# Side-chain swaps in a minibinder for flagellar FliJ

The target is the flagellar protein FliJ from Planctomycetaceae.

Target sequence: MSFKFRLESLLTYRRFQLDQCRQLMAEVMRDRANCEDSIGKLQSERDSSLETMRSENSSGQINVRRMASLRYDVSQLDRNKRELMSRIARYEHQLQLCRQAVQQADAAVKTLERLKEKQQKVDEAKQLKKSEIDLQDAWAAVNLRS

Starting binder: MSKKFEKRMKKFFKKMKKIYDKVKKNPLSKKTLKKLIKYLKKKRKKIKKDLKKESKGGEDEIIMLVMAAESLAFLILAVKLRLMEFKQ

The two are predicted to dock like this:
Amino acid sequence: MSFKFRLESLLTYRRFQLDQCRQLMAEVMRDRANCEDSIGKLQSERDSSLETMRSENSSGQINVRRMASLRYDVSQLDRNKRELMSRIARYEHQLQLCRQAVQQADAAVKTLERLKEKQQKVDEAKQLKKSEIDLQDAWAAVNLRS
Amino acid sequence: MSKKFEKRMKKFFKKMKKIYDKVKKNPLSKKTLKKLIKYLKKKRKKIKKDLKKESKGGEDEIIMLVMAAESLAFLILAVKLRLMEFKQ
């Protein structure tokens, strides 16, 4: 006879929630990492443009159109970098919320698993005791016939 | 715990799973997500009200209602995270 846990539907649902919370956290972590990579690329482009500007300025042969174009490029890179930094800040806030949710969902699953385990042990002890009584009854019936 | 209560809670969890799957898998408007948050908050209030009413029930029923209410807080968080994707 198999043990039935009355709160099984709740446990199944809370396990589903824990899995979904972990998946949400992983997705946000991935998005943050992509933004970090993009910032690295923007910083490299910005450094290259500034070096080109320094090289042209020190040569004494200034092309006004090229310098204006380089200044515009750096301004655009700085704008894009600020946008990505803002995005990273939002992801970090979301990760804080996700970590709290994972902790709460995990605690709920563990509480229910411990409760199920305790009830299972009680049921096993009850079944063992019933088997002993049945064996004693069978022995008594045999001995009475003798 | 009564078979009627058990069936009701099974139906509730099935619906909540369905809502979560919809939020994750479908493009939902900002307006729809906000309406969904209000709906879930109403459901949470109803469960807390049922918890006070079921104070005469068994331990299993109390645990079920308490943890169901807690699970709605998480679902509300999941919808709010999706809503944050619309901020400029």

All structures and effects on binding described here are a prediction model's estimates, and none is measured.

## M67W and S71L

The first mutant swaps M to W at position 67 and S to L at 71, both in binder helix 3. In the starting design, the initial reference, M67 touches target L10, T111 and L112, while S71 meets target Y13 and R14 and forms a backbone hydrogen bond with Q17.

So modified, the binder is predicted to bind far less readily. The model cannot place it reliably, perhaps because the larger side chains crowd the target helix.

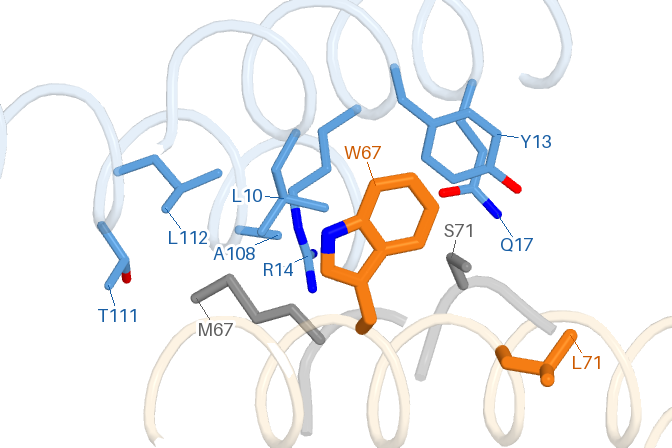
Binder swaps M67W and S71L near target L10, Y13 and R14, with old side chains gray, new ones orange and target residues blue. Dashes in these pictures mark polar contacts in a single prediction; a bond that most other predictions lack is treated as absent in the text.

## M1L, K24Q and E70R

The swaps are M to L at position 1, K to Q at 24 in helix 1, and E to R at 70 in helix 3. M1 touches target R6, K24 forms a salt bridge with target E27, and E70 grazes target R14 and Q104.

With these swaps, predicted affinity falls sharply. The binder shifts: L1 only brushes target R6, Q24 has no lasting partner, and R70 lies against target A107 and A108. Losing a salt bridge and bringing positive charge near target R14 may both contribute.

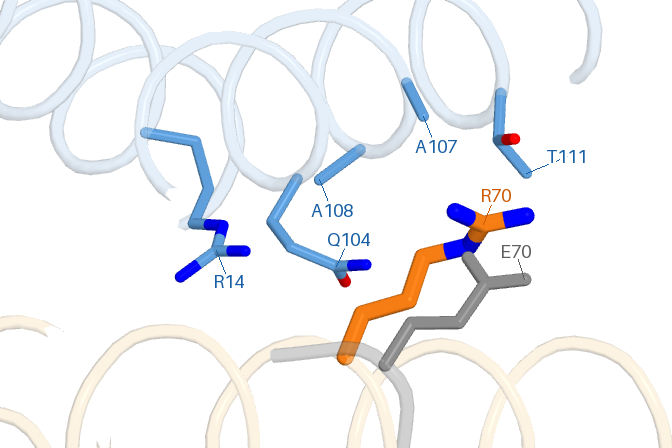
Binder swap E70R with target R14, Q104, A107 and A108.

## S71A and F74L

Helix 3 receives S to A at position 71 and F to L at 74. S71 sits against target Y13, R14 and Q17, and F74 against target Q17, C21 and A101.

Bearing both swaps, the binder is predicted to bind more strongly, and it becomes the reference. A71 lightly touches target Y13 and Q17, while L74 meets Q17 and Q20. The pose shifts, pairing binder E59 with target R6, V66 with target L10, and M67 with target Y13, while binder M1 and F13 lose contacts. Smaller side chains may let helix 3 settle better, though neither swap is tested alone.

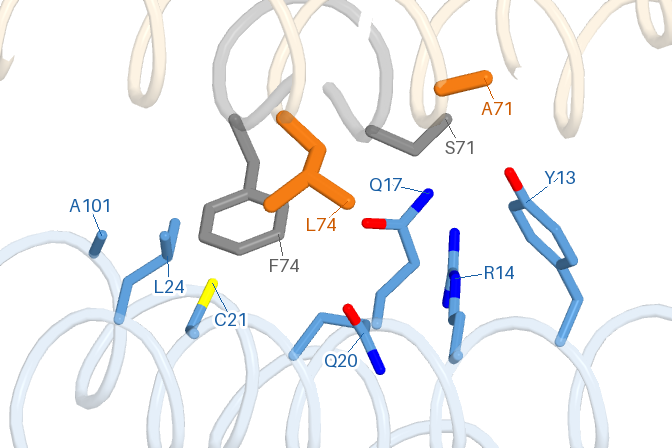
Binder swaps S71A and F74L with target Y13, Q17, Q20 and C21.

## K24R, K41E and E70M

This mutant has K to R at position 24, K to E at 41 in helix 2, and E to M at 70. K24 pairs with target E27, and K41 has no regular partner. E70 now forms a salt bridge with target R14 and a backbone hydrogen bond with Q17.

The combination counts as a major downgrade to predicted binding. No dependable pose emerges. Methionine cannot replace the charge pairing with target R14, which is a plausible cause.

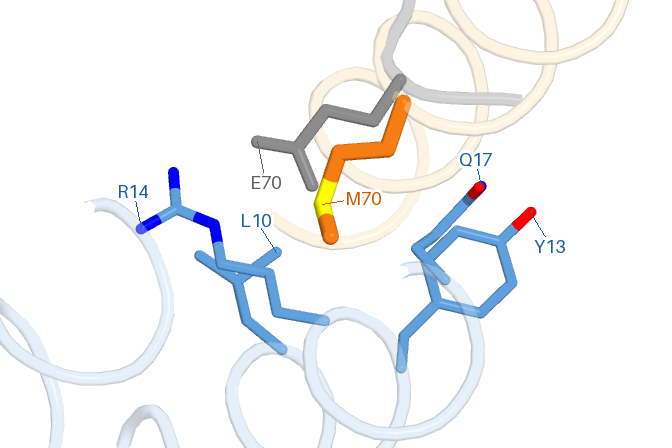
Binder swap E70M with target Y13, R14 and Q17.

## E59W and F86L

The swaps are E to W at position 59, early in helix 3, and F to L at 86, in the tail. E59 makes a salt bridge with target R6, and F86 grazes target R90.

Thus altered, the binder is expected to bind much less readily. Neither new residue keeps a target contact, and the shifted pose separates binder K24, V66 and M67 from their partners. The lost acid may have helped hold the helix in register.

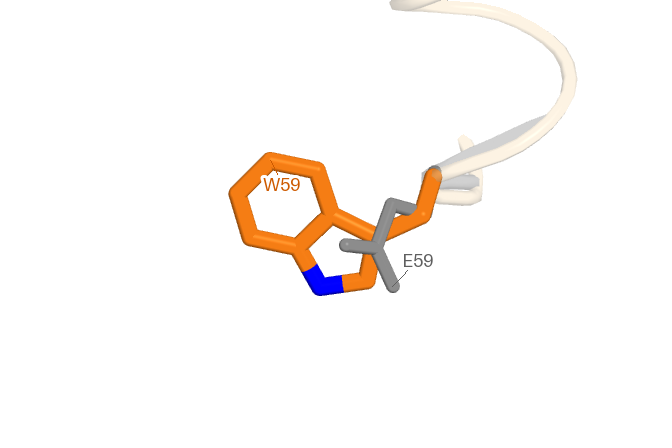
Binder swap E59W, shown without target residues.

## K30E, V66A and M67K

Here K changes to E at position 30 in helix 2, V to A at 66, and M to K at 67. K30 has no stable target contact, V66 touches target L10, and M67 touches target Y13.

With these swaps, predicted affinity stays about level, and the reference is kept. E30 remains uninvolved, A66 still reaches target L10, and K67 lies along target S9, L10 and Y13, although binder Y20 and E70 lose hydrogen bonds. Lysine's hydrocarbon stem probably substitutes for methionine.

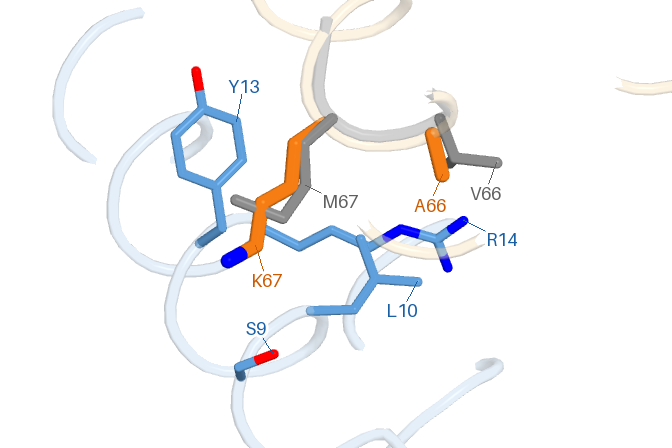
Binder swaps V66A and M67K with target S9, L10 and Y13.

## Y20R, K24L and L81G

The swaps are Y to R at position 20 in helix 1, K to L at 24, and L to G at 81, late in helix 3. Y20 hydrogen-bonds to target Q20, K24 pairs with target E27, and L81 nestles among target L24, Q94 and C98.

Carrying all three, the binder is predicted to bind far less strongly. Its placement becomes uncertain. Glycine removes a well-packed side chain and tends to destabilize helices, but the lost polar contacts could also matter.

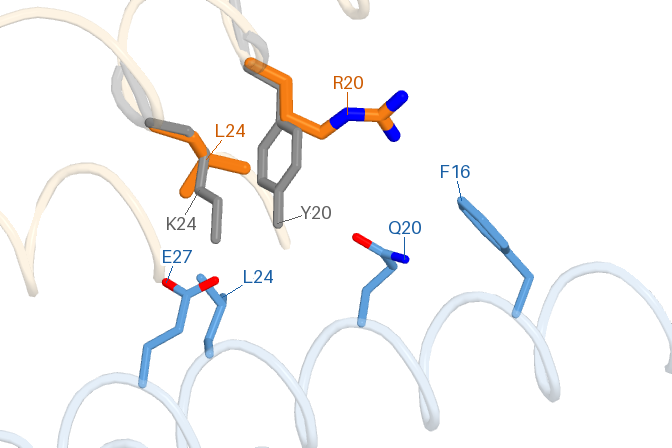
Binder swaps Y20R and K24L with target F16, Q20, L24 and E27.

## K24A, D60N and A71V

This mutant has K to A at position 24, D to N at 60 in helix 3, and A to V at 71. K24 pairs with target E27, D60 has no consistent partner, and A71 skims target Y13 and Q17.

The set amounts to a large downgrade in modelled binding. No convincing complex forms. As with the earlier leucine, valine may be too bulky for position 71, though the salt bridge also disappears.

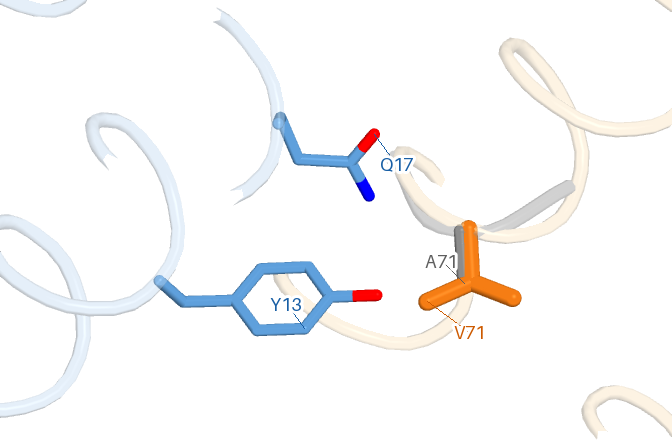
Binder swap A71V with target Y13 and Q17.

## Y20R, K24M and I63A

The swaps are Y to R at position 20, K to M at 24, and I to A at 63 in helix 3. The old residues contact target Q20, E27 and L7, respectively.

So changed, the binder is predicted to bind far less readily. R20 only brushes target Q20, M24 rests on target L24 without a salt bridge, and A63 scarcely reaches target L7 and L10. Weaker polar contacts and thinner hydrophobic packing may add up.

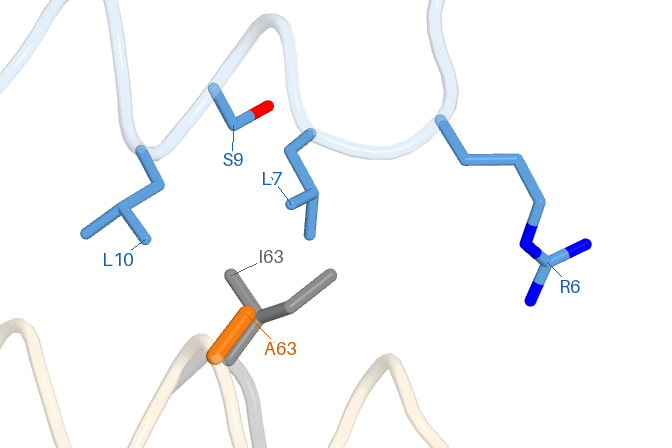
Binder swap I63A with target L7 and L10.

## Y20T, M67E and L74Q

Here Y changes to T at position 20, M to E at 67, and L to Q at 74. Y20 hydrogen-bonds to target Q20, M67 touches target Y13, and L74 meets target Q17 and Q20.

With these swaps, computed affinity drops steeply. The binder adopts a different pose, with T20 on target F16 and Q74 just reaching target Q17. E67 touches target L10 and pairs with R14, possibly competing with binder E70. A new salt bridge need not compensate for disturbed packing.

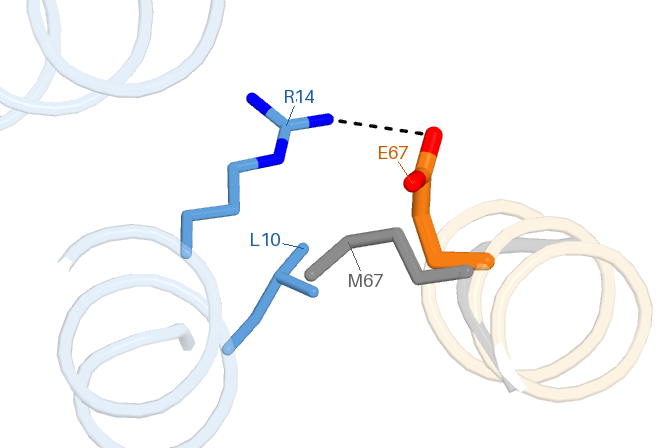
Binder swap M67E with target L10 and R14.

## K24I and I63L

The swaps are K to I at position 24 and I to L at 63. K24 pairs with target E27, and I63 leans on target L7.

Bearing this pair, the binder is expected to bind much less strongly. I24 grazes target L24, while L63 touches target L7 and L10. The salt bridge is gone and leucine's branching may fit differently, but the contacts do not clearly explain so large a loss.

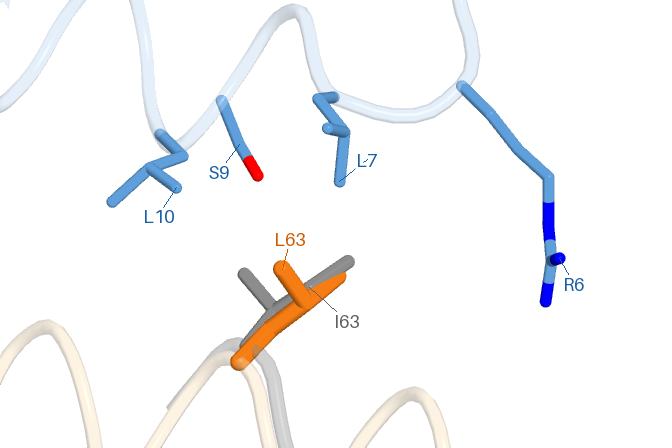
Binder swap I63L with target L7 and L10.

## K24I, L74E and L77I

This mutant combines K to I at position 24, L to E at 74, and L to I at 77 in helix 3. K24 pairs with target E27, L74 touches target Q17 and Q20, and L77 sits among target L24, L97 and A101.

The combination is roughly neutral for predicted binding, so the reference stands. Both isoleucines make only faint contacts, and E74 meets target Q104. The pose shifts, and new contacts, including a salt bridge from binder E6 to target K4, may offset the losses. The bridge to target E27 thus appears dispensable in some poses, which casts suspicion on I63L in the previous mutant.

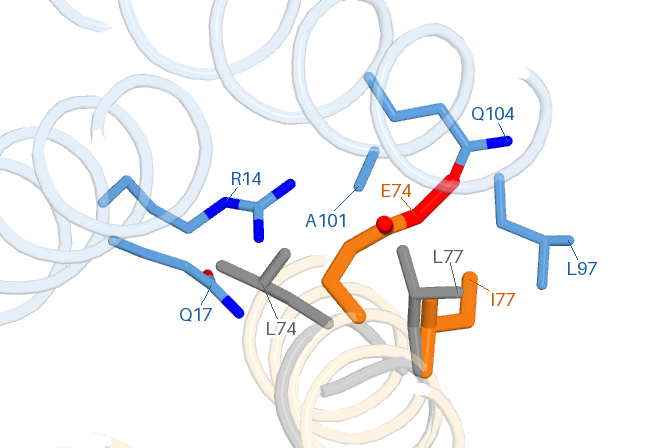
Binder swaps L74E and L77I with target Q17, L97, A101 and Q104.

## M67E and L77R

The swaps are M to E at position 67 and L to R at 77. M67 touches target Y13, and L77 fills the patch formed by target L24, L97 and A101.

With both in place, the binder is predicted to bind far less readily. The model settles on no reliable pose. Burying arginine in a nonpolar patch is probably costly, and E67 also appears in an earlier weakened mutant.

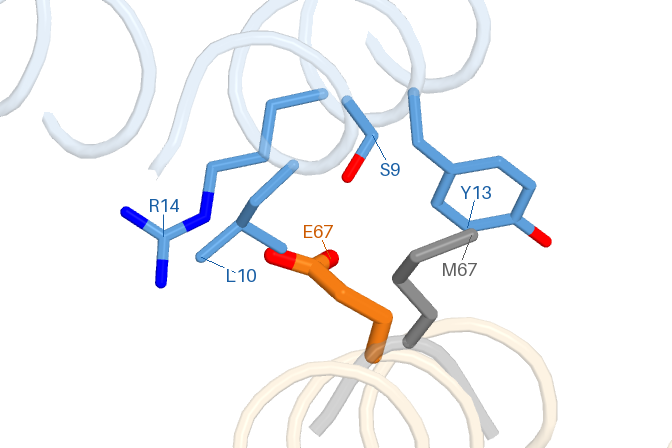
Binder swap M67E with target L10, Y13 and R14.

## Y20H and L74A

Here Y changes to H at position 20 and L to A at 74. Y20 hydrogen-bonds to target Q20, and L74 lies against target Q17 and Q20.

With these swaps, predicted affinity falls. H20 touches target F16 and Q20, while A74 only skims target R14 and Q17. The binder shifts, losing the contacts gained earlier by its E59, V66 and M67. Alanine may be too short to support that arrangement, though histidine could share the blame.

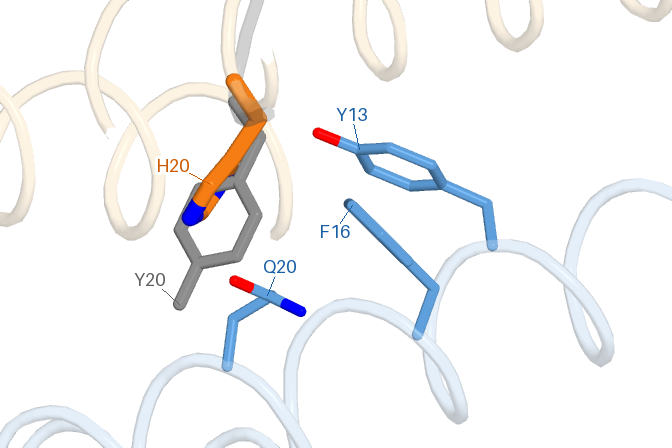
Binder swap Y20H with target Y13, F16 and Q20.

## D50E, M67K and M84V

The swaps are D to E at position 50 in helix 2, M to K at 67, and M to V at 84, near the end of helix 3. D50 has no lasting target contact, M67 touches target Y13, and M84 meets target H93 and Q94.

Bearing these swaps, the binder is predicted to bind more strongly, and it becomes the reference. E50 stays uninvolved, K67 covers target L10 and Y13, and V84 adds target R90. Binder L81 gains target L97, while binder Y20 loses its hydrogen bond. Compact valine may allow a closer fit, and K67 already features in a neutral mutant, but no swap is isolated.

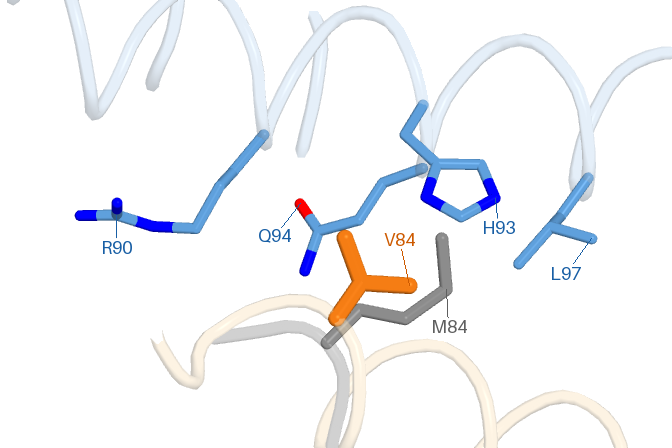
Binder swap M84V with target R90, H93, Q94 and L97.

## K24R, K56P and D60G

This mutant has K to R at position 24, K to P at 56 in the loop before helix 3, and D to G at 60. K24 touches target L24 and pairs with E27, while the other two lack stable partners.

These swaps are about neutral for predicted binding and are not carried forward. R24 preserves both contacts, P56 and G60 make none that persist, and binder E85 loses a backbone hydrogen bond to target R90. Arginine's apparent tolerance here points toward E70M as the culprit in the earlier K24R mutant, although K41E is not excluded.

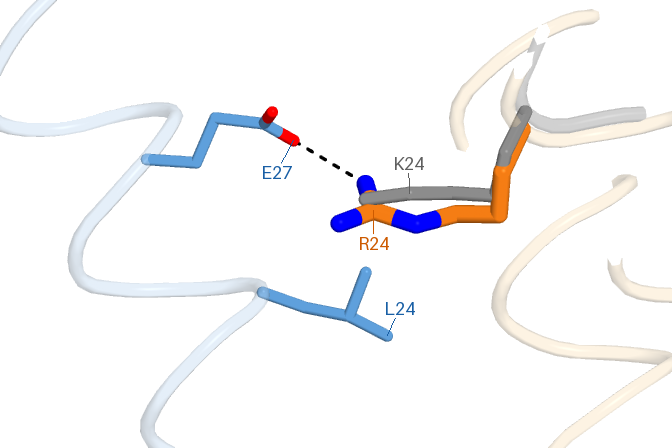
Binder swap K24R with target L24 and E27.

## The resulting design

The best design carries D50E, M67K, S71A, F74L and M84V. It is predicted to bind far better than the starting binder, with a confidently modelled interface.

Final binder: MSKKFEKRMKKFFKKMKKIYDKVKKNPLSKKTLKKLIKYLKKKRKKIKKELKKESKGGEDEIIMLVKAAEALALLILAVKLRLVEFKQ

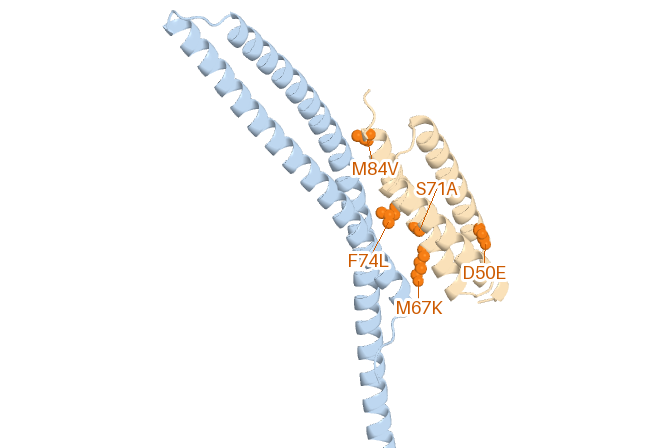
The final complex, with the target pale blue, the binder pale orange and side chains that differ from the start as orange spheres.

## What the predictions favor

Binder helix 3 carries most of the interface. The predictions favor nonpolar packing from I63 and V66 on target L7 and L10, from L77 and L81 around target L24 and L97, and from V84 near target H93 and Q94. Position 67 suits a long, flexible side chain such as lysine against target Y13. Position 71 suits a small one, and 74 suits leucine, although glutamate is tolerated in a shifted pose.

The favored design also has complementary charges: binder E59 and E70 face target R6 and R14, binder K87 faces target E83, and lysine or arginine at binder 24 faces target E27.

The predictions argue against bulk at binder position 71, tryptophan or glutamate at 67, arginine at 77, glycine at 81, loss of the acid at 59 or 70, and replacement of Y20 or I63. Because every mutant combines swaps, these individual preferences remain inferences.